# Side-chain swaps in an antibody Fv against NADH dehydrogenase subunit E

The target, NADH dehydrogenase subunit E or one domain of it: MRRLAAALAATLTLVPLAGPAATQAKPPLREVSQIDDALLMVAIADDLRKTCDNIDARLIRAYSYLQKLKGIARDRGYSDEEIERYVTSKEEKARMEARGDAFLASRGVDRGDRSAYCTFGRQEIAKGSQIGVLLRAR

The starting antibody Fv: VH: EVQLVESGGGLVQPGGSLKLSCAASGFDFGGYVINWVRQAPGKGLEWVARIRTESDNYDTYYADSVKDRFTISRDDSKNTAYLQMNNLKTEDTAVYYCARTDPLFDSNFDYWGQGTLVTVSS VL: QTVVTQEPSLTVSPGGTVTLTCGSSTGAIDDTYLINWVQQKPGQAPRGLIGSAEHRFSGTPARFSGSLLGGKAALTLSGVQPEDEAEYYCLLIKGKGRVFGGGTKLTVL

Here is the predicted structure of the unmutated complex.
């Protein structure tokens, strides 16, 4: 009796109900890594072309990539209003800038050192990285 | 639903001043770059100026033909952009349009206003 | 001082196909440029048709397509309608430069 009750209690406490996964709410776009990580790469490419006199953006390719990301967001059920707010919000832009600084720092790149930053940009072009494919050396 | 409405055009003598307004509705105005484009009577389009968003420190750019005489500004709390025009010349006579562009590459002139006429004549 | 060149006028029959071009005095246009196509009917405000060389804006009919062709930007109208009679401007964007072409008057006869 006590052994059976202890086993049932231990079994029930170790197997939680799986309700949360079935009720998962749609997260804000900034938490959708497929989209937010891709937008980070575009944001860094944009900053490089603005900062570096020897780097051009491949603007047709960059815009086509953004349209693809917007399509993915729509396919996941985000409204046009949600997507617009995510892209145009001052708060989201500030957050993306901070993400960009952290990403560059993780690669040993100080954005404040223009020469080092623009060298990083040309290396990304040479590698054909996610950032580099959006750019061309001038 | 996106609308841009220009106002403030009129007749002014050479050397005079005029301030145009571009009132926006139906979109997140603070998230878009605002441009002025003009068209002299019987002529083509000429880009005049643009003002970027708050996240870009409201940076401004001007065509050489208007630099130092025109000032673009915006008030995001009023969803309105402005073009202050000083020391007006007869060659500034045109219909003035406002248009928005996206902030990322500042590139897609998707929505335009109906324009406001500025006539600079003695 | 960049000059952007367009055909001054073109004529096409209803249902026909026509291609408008946009060239730069500074060299071949490639994918580092931004290109808009803008329609203006007589007595009306300009209307954006295409941005980023190839992207149709909301409300732009599918018969309008944009491309890069032989170092120029191109706007192709397939199955032209009488209401397409208008002036068409290209806008060339490179760096801080924003330069309109002189416009093409399209006549539909």
């Amino acid at each position: 009796m006590r052994r059976l009750a202890a086993a049932l209690a231990a079994t029930l406490t170790l197997v939680p109900l799986a309700g949360p996964a079935a009720t998962q709410a749609k997260p804000p776009l900034r938490e959708v890594s497929q989209i937010d990580d891709a937008l980070l790469m575009v944001a860094i490419a944009d900053d490089l072309r603005k900062t570096c006199d020897n780097i051009d953006a491949r603007l047709i390719r960059a815009y086509s990539y953004l349209q693809k990301l917007k399509g993915i967001a729509r396919d996941r059920g985000y409204s046009d209003e949600e997507i617009e707010r995510y892209v145009t919000s001052k708060e989201e832009k500030a957050r993306m800038e901070a993400r960009g600084d952290a990403f560059l720092a993780s690669r040993g790149v100080d954005r404040g050192d223009r020469s080092a930053y623009c060298t990083f940009g040309r290396q990304e072009i040479a590698k054909g990285s996610q950032i580099g494919v959006l750019l061309r050396a001038r | 639903e996106v609308q841009l409405v220009e106002s403030g055009g009129g007749l002014v003598q050479p050397g005079g001043s005029l301030k145009l307004s571009c009132a926006a509705s139906g979109f997140d105005f603070g998230g878009y770059v605002i441009n002025w484009v003009r068209q002299a009577p019987g002529k083509g389009l000429e880009w005049v100026a643009r003002i970027r968003t708050e996240s870009d420190n409201y940076d401004t750019y001007y065509a050489d033909s208007v630099k130092d005489r025109f000032t673009i500004s915006r008030d995001d709390s009023k969803n309105t952009a402005y073009l202050q025009m000083n020391n007006l010349k007869t060659e500034d006579t045109a219909v003035y349009y406002c248009a928005r562009t996206d902030p990322l590459f500042d590139s897609n002139f998707d929505y335009w206003g109906q324009g406001t006429l500025v006539t600079v004549s003695s | 001082q960049t000059v952007v060149t367009q055909e001054p006028s073109l004529t096409v029959s209803p249902g026909g196909t026509v291609t408008l071009t946009c060239g730069s005095s500074t060299g071949a246009i490639d994918d580092t440029y931004l290109i808009n196509w803008v329609q203006q009917k007589p007595g009306q405000a300009p209307r954006g048709l295409i941005g980023s060389a190839e992207h149709r804006f909301s409300g732009t009919p599918a018969r309008f397509s944009g491309s890069l062709l032989g170092g120029k930007a191109a706007l192709t109208l397939s199955g032209v309608q009488p209401e397409d009679e208008a002036e068409y401007y290209c806008l060339l964007i490179k760096g801080k430069g924003r330069v309109f072409g002189g416009g093409t008057k399209l006549t539909v006869l």

The site is mostly helical. Target Val42, Leu59, Ile60, Ala62, Tyr63 and Leu66 form a largely hydrophobic surface, accompanied by basic residues (Arg49, Lys50, Arg58, Lys90, Lys93, Arg136) and acidic ones (Asp46, Asp47, Asp56, Glu84).

Binder residues are marked HC for the heavy chain or LC for the light chain, and numbering is sequential along each chain. Each design is made from the incumbent, the best design so far, and compared with it. All structures and outcomes here are computed predictions about the interface, not measurements.

## HC D106E

What happens when HC Asp106, in CDR-H3, is lengthened to glutamate?

Predicted binding is greatly improved, and this design becomes the incumbent. The aspartate has no lasting contact with the target, whereas glutamate forms a salt bridge with target Arg49. HC Arg52 and HC Asp56 also settle against target Lys50. The charge is the same, so the likely benefit is reach: an extra methylene brings the carboxylate to its partner.

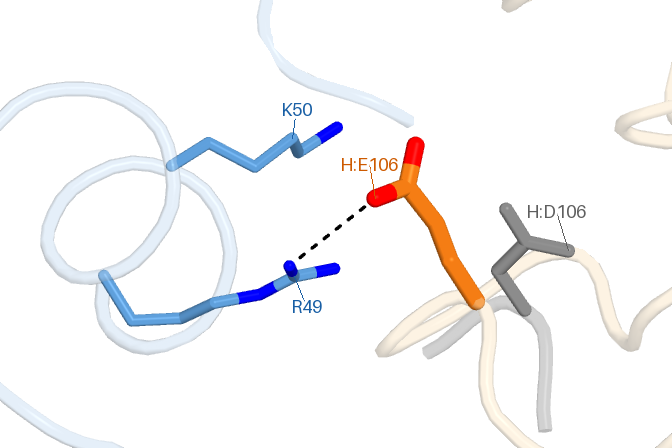
HC D106E with target Arg49 and Lys50, showing the old side chain in gray, the new one in orange and target residues in blue. The close-ups each come from a single predicted structure, whose polar contacts are dashed; a bond that most other predictions lack is treated as absent in the text.

## LC H55Y

How does tyrosine fare in place of LC His55, in CDR-L2?

Predicted binding is essentially unchanged, and the incumbent stays. Histidine lies against target Tyr63 and Gln67 and hydrogen-bonds to them, while tyrosine keeps only the packing with Gln67. A new backbone hydrogen bond between HC Ser107 and target Tyr63 may offset the loss.

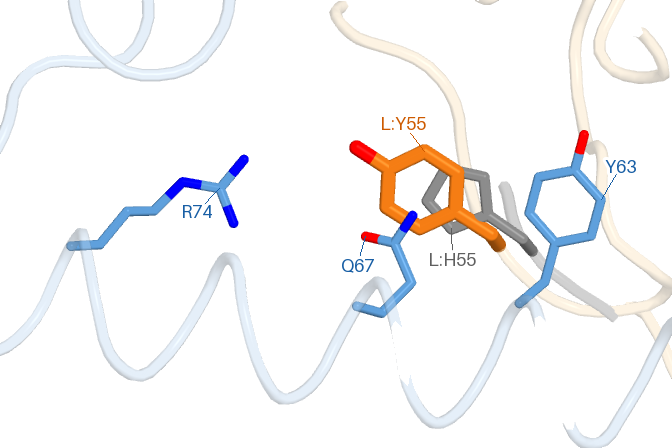
LC H55Y with target Tyr63, Gln67 and Arg74.

## HC F105Y

What does adding a hydroxyl to HC Phe105, in CDR-H3, do?

The swap is predicted to be severely damaging and is dropped. Phenylalanine nestles among target Val42, Asp46, Arg49, Ala57, Leu59, Ala62 and Leu66, with backbone hydrogen bonds to Asp46 and Arg49. Tyrosine loses those bonds and the packing with Val42, Arg49 and Ala57, and the salt bridge from HC Asp56 to target Lys50 also goes. This mostly nonpolar pocket probably cannot accommodate the hydroxyl without displacing the ring.

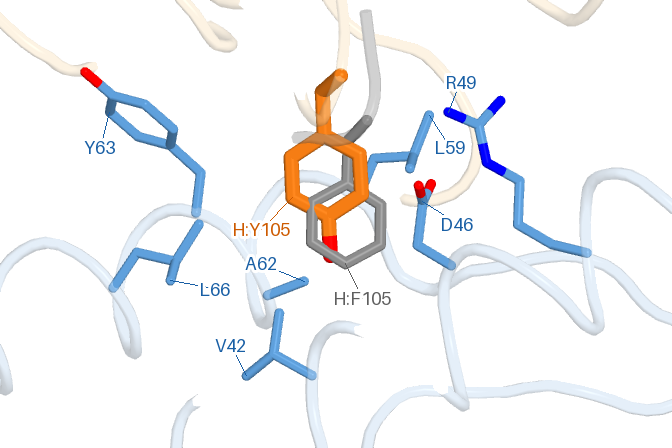
HC F105Y among target Val42, Asp46, Arg49, Leu59, Ala62 and Leu66.

## HC R52Y

What follows from exchanging HC Arg52, in CDR-H2, for tyrosine?

Predicted binding is weaker, so arginine stays. Although it sits near the like charge of target Arg49, arginine rests against target Lys50, which tyrosine only grazes. HC Phe105 also loses its backbone hydrogen bond to target Asp46. The fit of the long, flexible side chain seems to outweigh any repulsion.

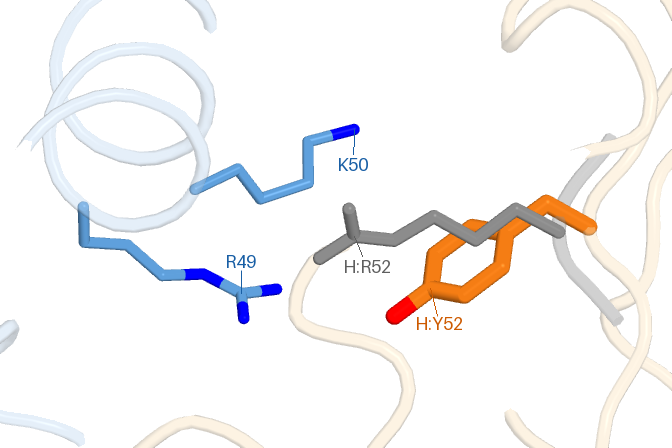
HC R52Y beside target Arg49 and Lys50.

## HC F105K

How does the interface respond to lysine in place of HC Phe105?

Predicted binding is sharply reduced, and the incumbent is kept. Phenylalanine fills the pocket around target Leu59 and Ala62, but the lysine design cannot be placed reliably on the target, so its contacts are unknown. Losing the ring and putting a charge in nonpolar surroundings is a plausible cause.

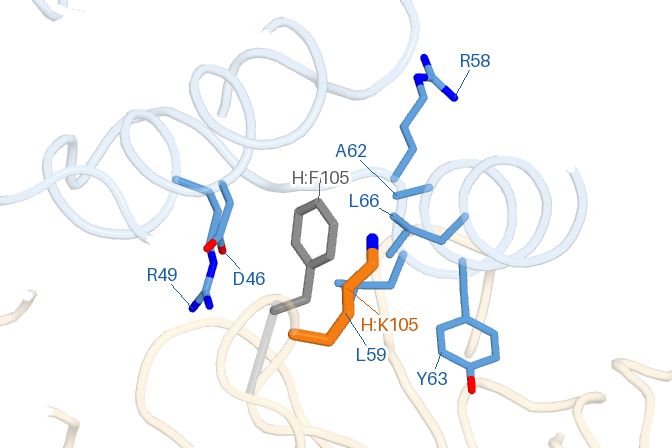
HC F105K laid onto the incumbent's pose, near target Asp46, Arg49, Leu59, Ala62 and Leu66.

## HC D56Q

What is the effect of turning HC Asp56, in CDR-H2, into glutamine?

This design has much weaker predicted binding and is set aside. Aspartate lies against target Lys50 and forms a salt bridge with it, while glutamine merely brushes target Lys93. Packing is also lost between HC Arg52 and target Lys50, and between HC Phe105 and target Val42. A neutral amide cannot replace the charge pair, which may help seat the neighboring residues too.

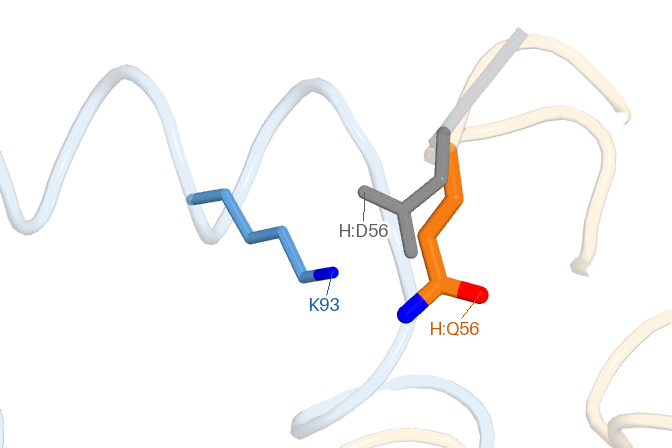
HC D56Q near target Lys93, with the old binder laid onto the new pose.

## HC G31K

What if HC Gly31, in CDR-H1, becomes lysine?

Predicted binding is far weaker, and glycine is retained. Glycine makes a backbone hydrogen bond to target Lys93, whereas lysine only skims target Thr88. The binder shifts, and HC Asp28 and HC Tyr32 lose their contacts with Thr88. A long, positive side chain may be hard to fit beside the target's own lysine, or the loop may need glycine's flexibility.

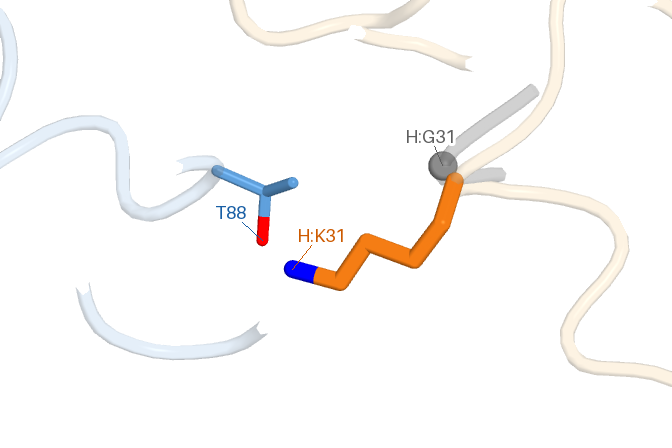
HC G31K near target Thr88, with the old binder laid onto the new pose.

## HC P103D

How does aspartate compare with HC Pro103, in CDR-H3?

The swap is predicted to be advantageous and joins HC D106E in the incumbent. Proline rests on target Val87 and Thr88. Aspartate instead forms salt bridges with target Lys50 and Lys93 and lies against the latter. An acid suits these neighbors, but the bridges need not be the cause: the gain may come from freeing the backbone of proline's ring.

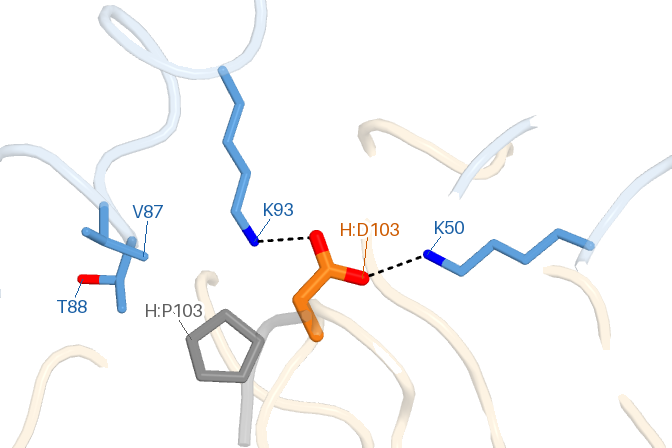
HC P103D with target Lys50, Val87, Thr88 and Lys93.

## LC L34A

What comes of trimming LC Leu34, in CDR-L1, to alanine?

Predicted binding is stronger, and the swap is carried forward. Either side chain touches target Leu59. The differences appear around target Tyr63, which gains packing and a hydrogen bond from LC His55 while losing contact with HC Asp102, HC Phe105 and HC Ser107. The smaller residue may let the loops settle differently, but the contacts do not clearly explain the gain.

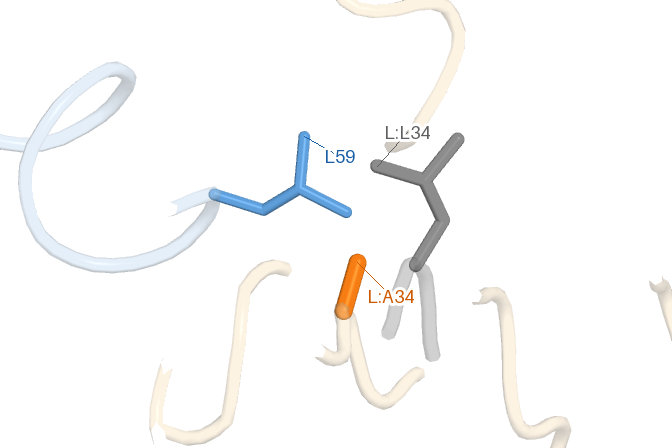
LC L34A beside target Leu59.

## LC T32N

Where does asparagine in place of LC Thr32, in CDR-L1, leave the design?

Predicted binding is about the same, so the incumbent stands. Threonine contacts target Asp56 and Arg136, and asparagine keeps only Arg136. The salt bridge from LC Lys94 to target Asp56 disappears as well, suggesting that this target aspartate contributes little.

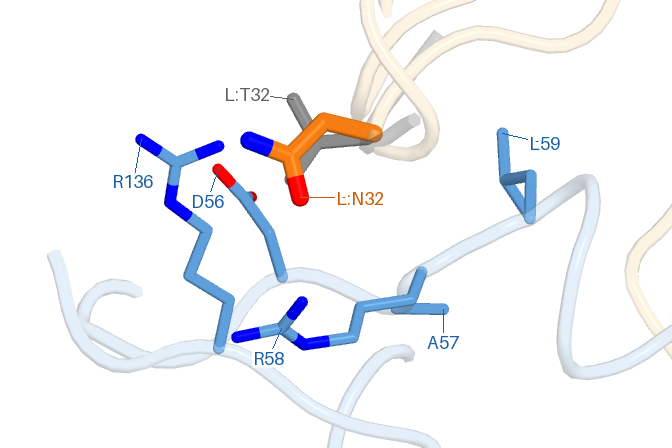
LC T32N with target Asp56, Ala57, Arg58, Leu59 and Arg136.

## HC T53Y

What happens when HC Thr53, in CDR-H2, is enlarged to tyrosine?

Predicted binding is reduced, and threonine stays. Tyrosine presses against target Lys93, which threonine hardly reaches, but HC Asp103 loses its salt bridge with target Lys50. That loss alone may not explain the result. The bulky ring possibly disturbs the fit of the loops around these lysines.

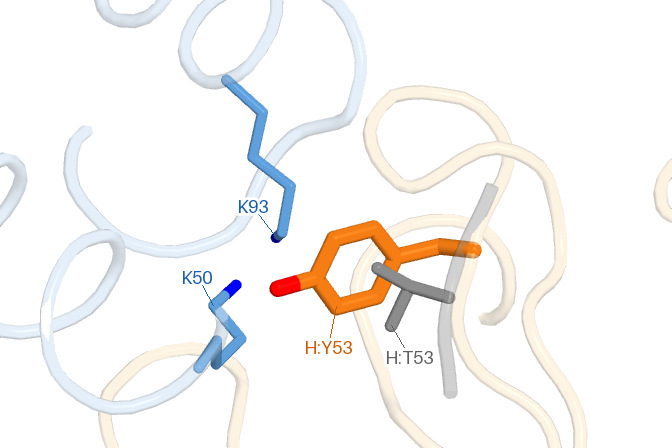
HC T53Y near target Lys50 and Lys93.

## HC N108S

How does shortening HC Asn108, in CDR-H3, to serine turn out?

The swap is predicted to be tolerated, with no clear gain, and is not kept. Both residues sit against target Tyr63. Serine adds a hydrogen bond to it while LC His55 loses its own, so the changes may simply cancel.

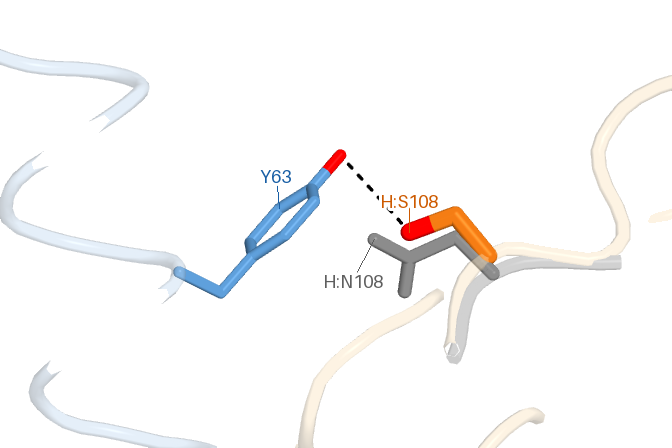
HC N108S beside target Tyr63.

## HC F105D

What does aspartate do in place of HC Phe105?

Predicted binding is greatly reduced, so phenylalanine remains. The ring's close fit with target Val42, Asp46, Arg49, Ala57, Leu59 and Ala62 gives way to glancing contact with Asp46, Arg49, Leu59 and Tyr63. Aspartate is probably too short and too polar. Together with tyrosine and lysine, it points to a pocket that prefers a large, wholly nonpolar side chain.

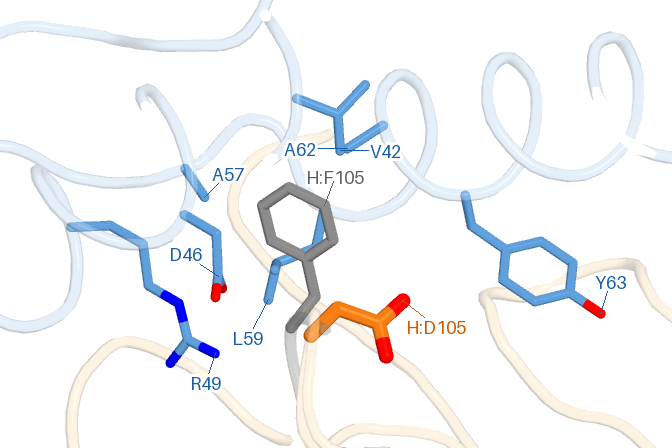
HC F105D among target Val42, Asp46, Arg49, Ala57, Leu59, Ala62 and Tyr63.

## HC D103A

What if HC Asp103, in CDR-H3, is cut back to alanine?

Predicted binding is practically unchanged, and the incumbent keeps aspartate. Alanine gives up the salt bridges with target Lys50 and Lys93 and only brushes target Asp46, Arg49 and Lys93. Those bridges therefore seem to add little, perhaps because pairing charges costs them favorable contact with water. The earlier gain here more likely reflects the removal of proline.

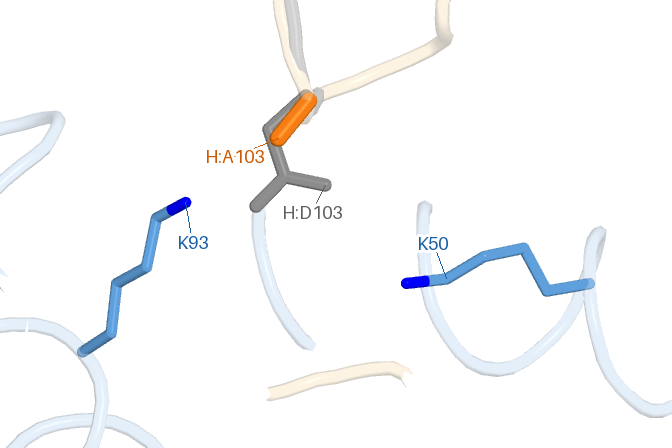
HC D103A with target Lys50 and Lys93.

## LC H55Y

How does tyrosine at LC His55 fare with HC P103D and LC L34A present?

Again predicted binding holds level, and histidine stays. Tyrosine now keeps the packing with target Tyr63 and Gln67 but lacks histidine's hydrogen bond to Tyr63. HC Asn108 forms one instead, which suggests that the source of this bond matters little.

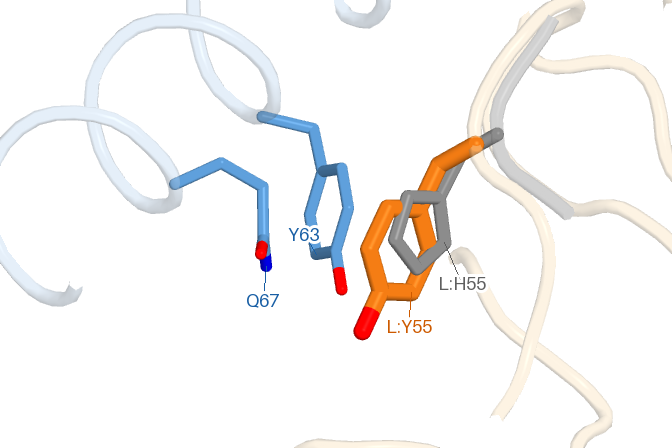
LC H55Y beside target Tyr63 and Gln67.

## LC D30E

What results from lengthening LC Asp30, in CDR-L1, to glutamate?

The swap is predicted to be neutral and is not adopted. Either acid forms a salt bridge with target Arg136, so extra reach seems unnecessary. LC Asp31 loses its packing with target Ile60, and LC Lys94 its salt bridge with target Asp56, at no evident cost.

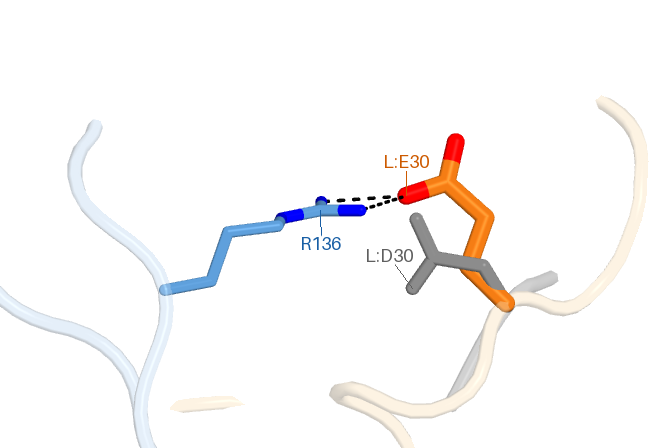
LC D30E beside target Arg136.

## The resulting design

The best design overall carries HC D106E, HC P103D and LC L34A. Its predicted binding is far stronger than that of the starting Fv, and its interface is modelled with confidence.

Its sequence: VH: EVQLVESGGGLVQPGGSLKLSCAASGFDFGGYVINWVRQAPGKGLEWVARIRTESDNYDTYYADSVKDRFTISRDDSKNTAYLQMNNLKTEDTAVYYCARTDDLFESNFDYWGQGTLVTVSS VL: QTVVTQEPSLTVSPGGTVTLTCGSSTGAIDDTYAINWVQQKPGQAPRGLIGSAEHRFSGTPARFSGSLLGGKAALTLSGVQPEDEAEYYCLLIKGKGRVFGGGTKLTVL

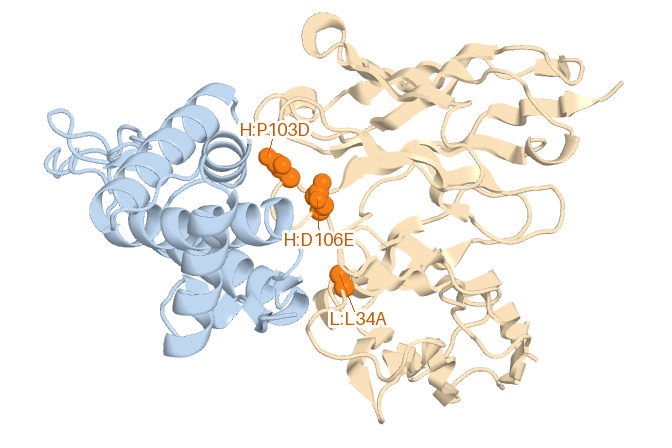
The whole complex, with the target in pale blue, the binder in pale orange and side chains that differ from the start as orange spheres.

## What this target wants from a binder

The predictions favor a nonpolar anchor supported by well-placed acids. HC Phe105 fills the pocket lined by target Val42, Ala57, Leu59 and Ala62. HC Glu106 has the length to reach target Arg49, and HC Asp56 pairs with target Lys50.

Around that core, they favor glycine at HC 31, arginine over tyrosine at HC 52, alanine over leucine at LC 34, and aspartate or alanine in place of proline at HC 103. There is more latitude near target Tyr63 and Arg136, where the swaps tried at HC 108, LC 55, LC 30 and LC 32 make little predicted difference.

They argue against a hydroxyl or a charge at HC 105, a neutral amide at HC 56, and bulky side chains at HC 31 or HC 53, near target Lys93.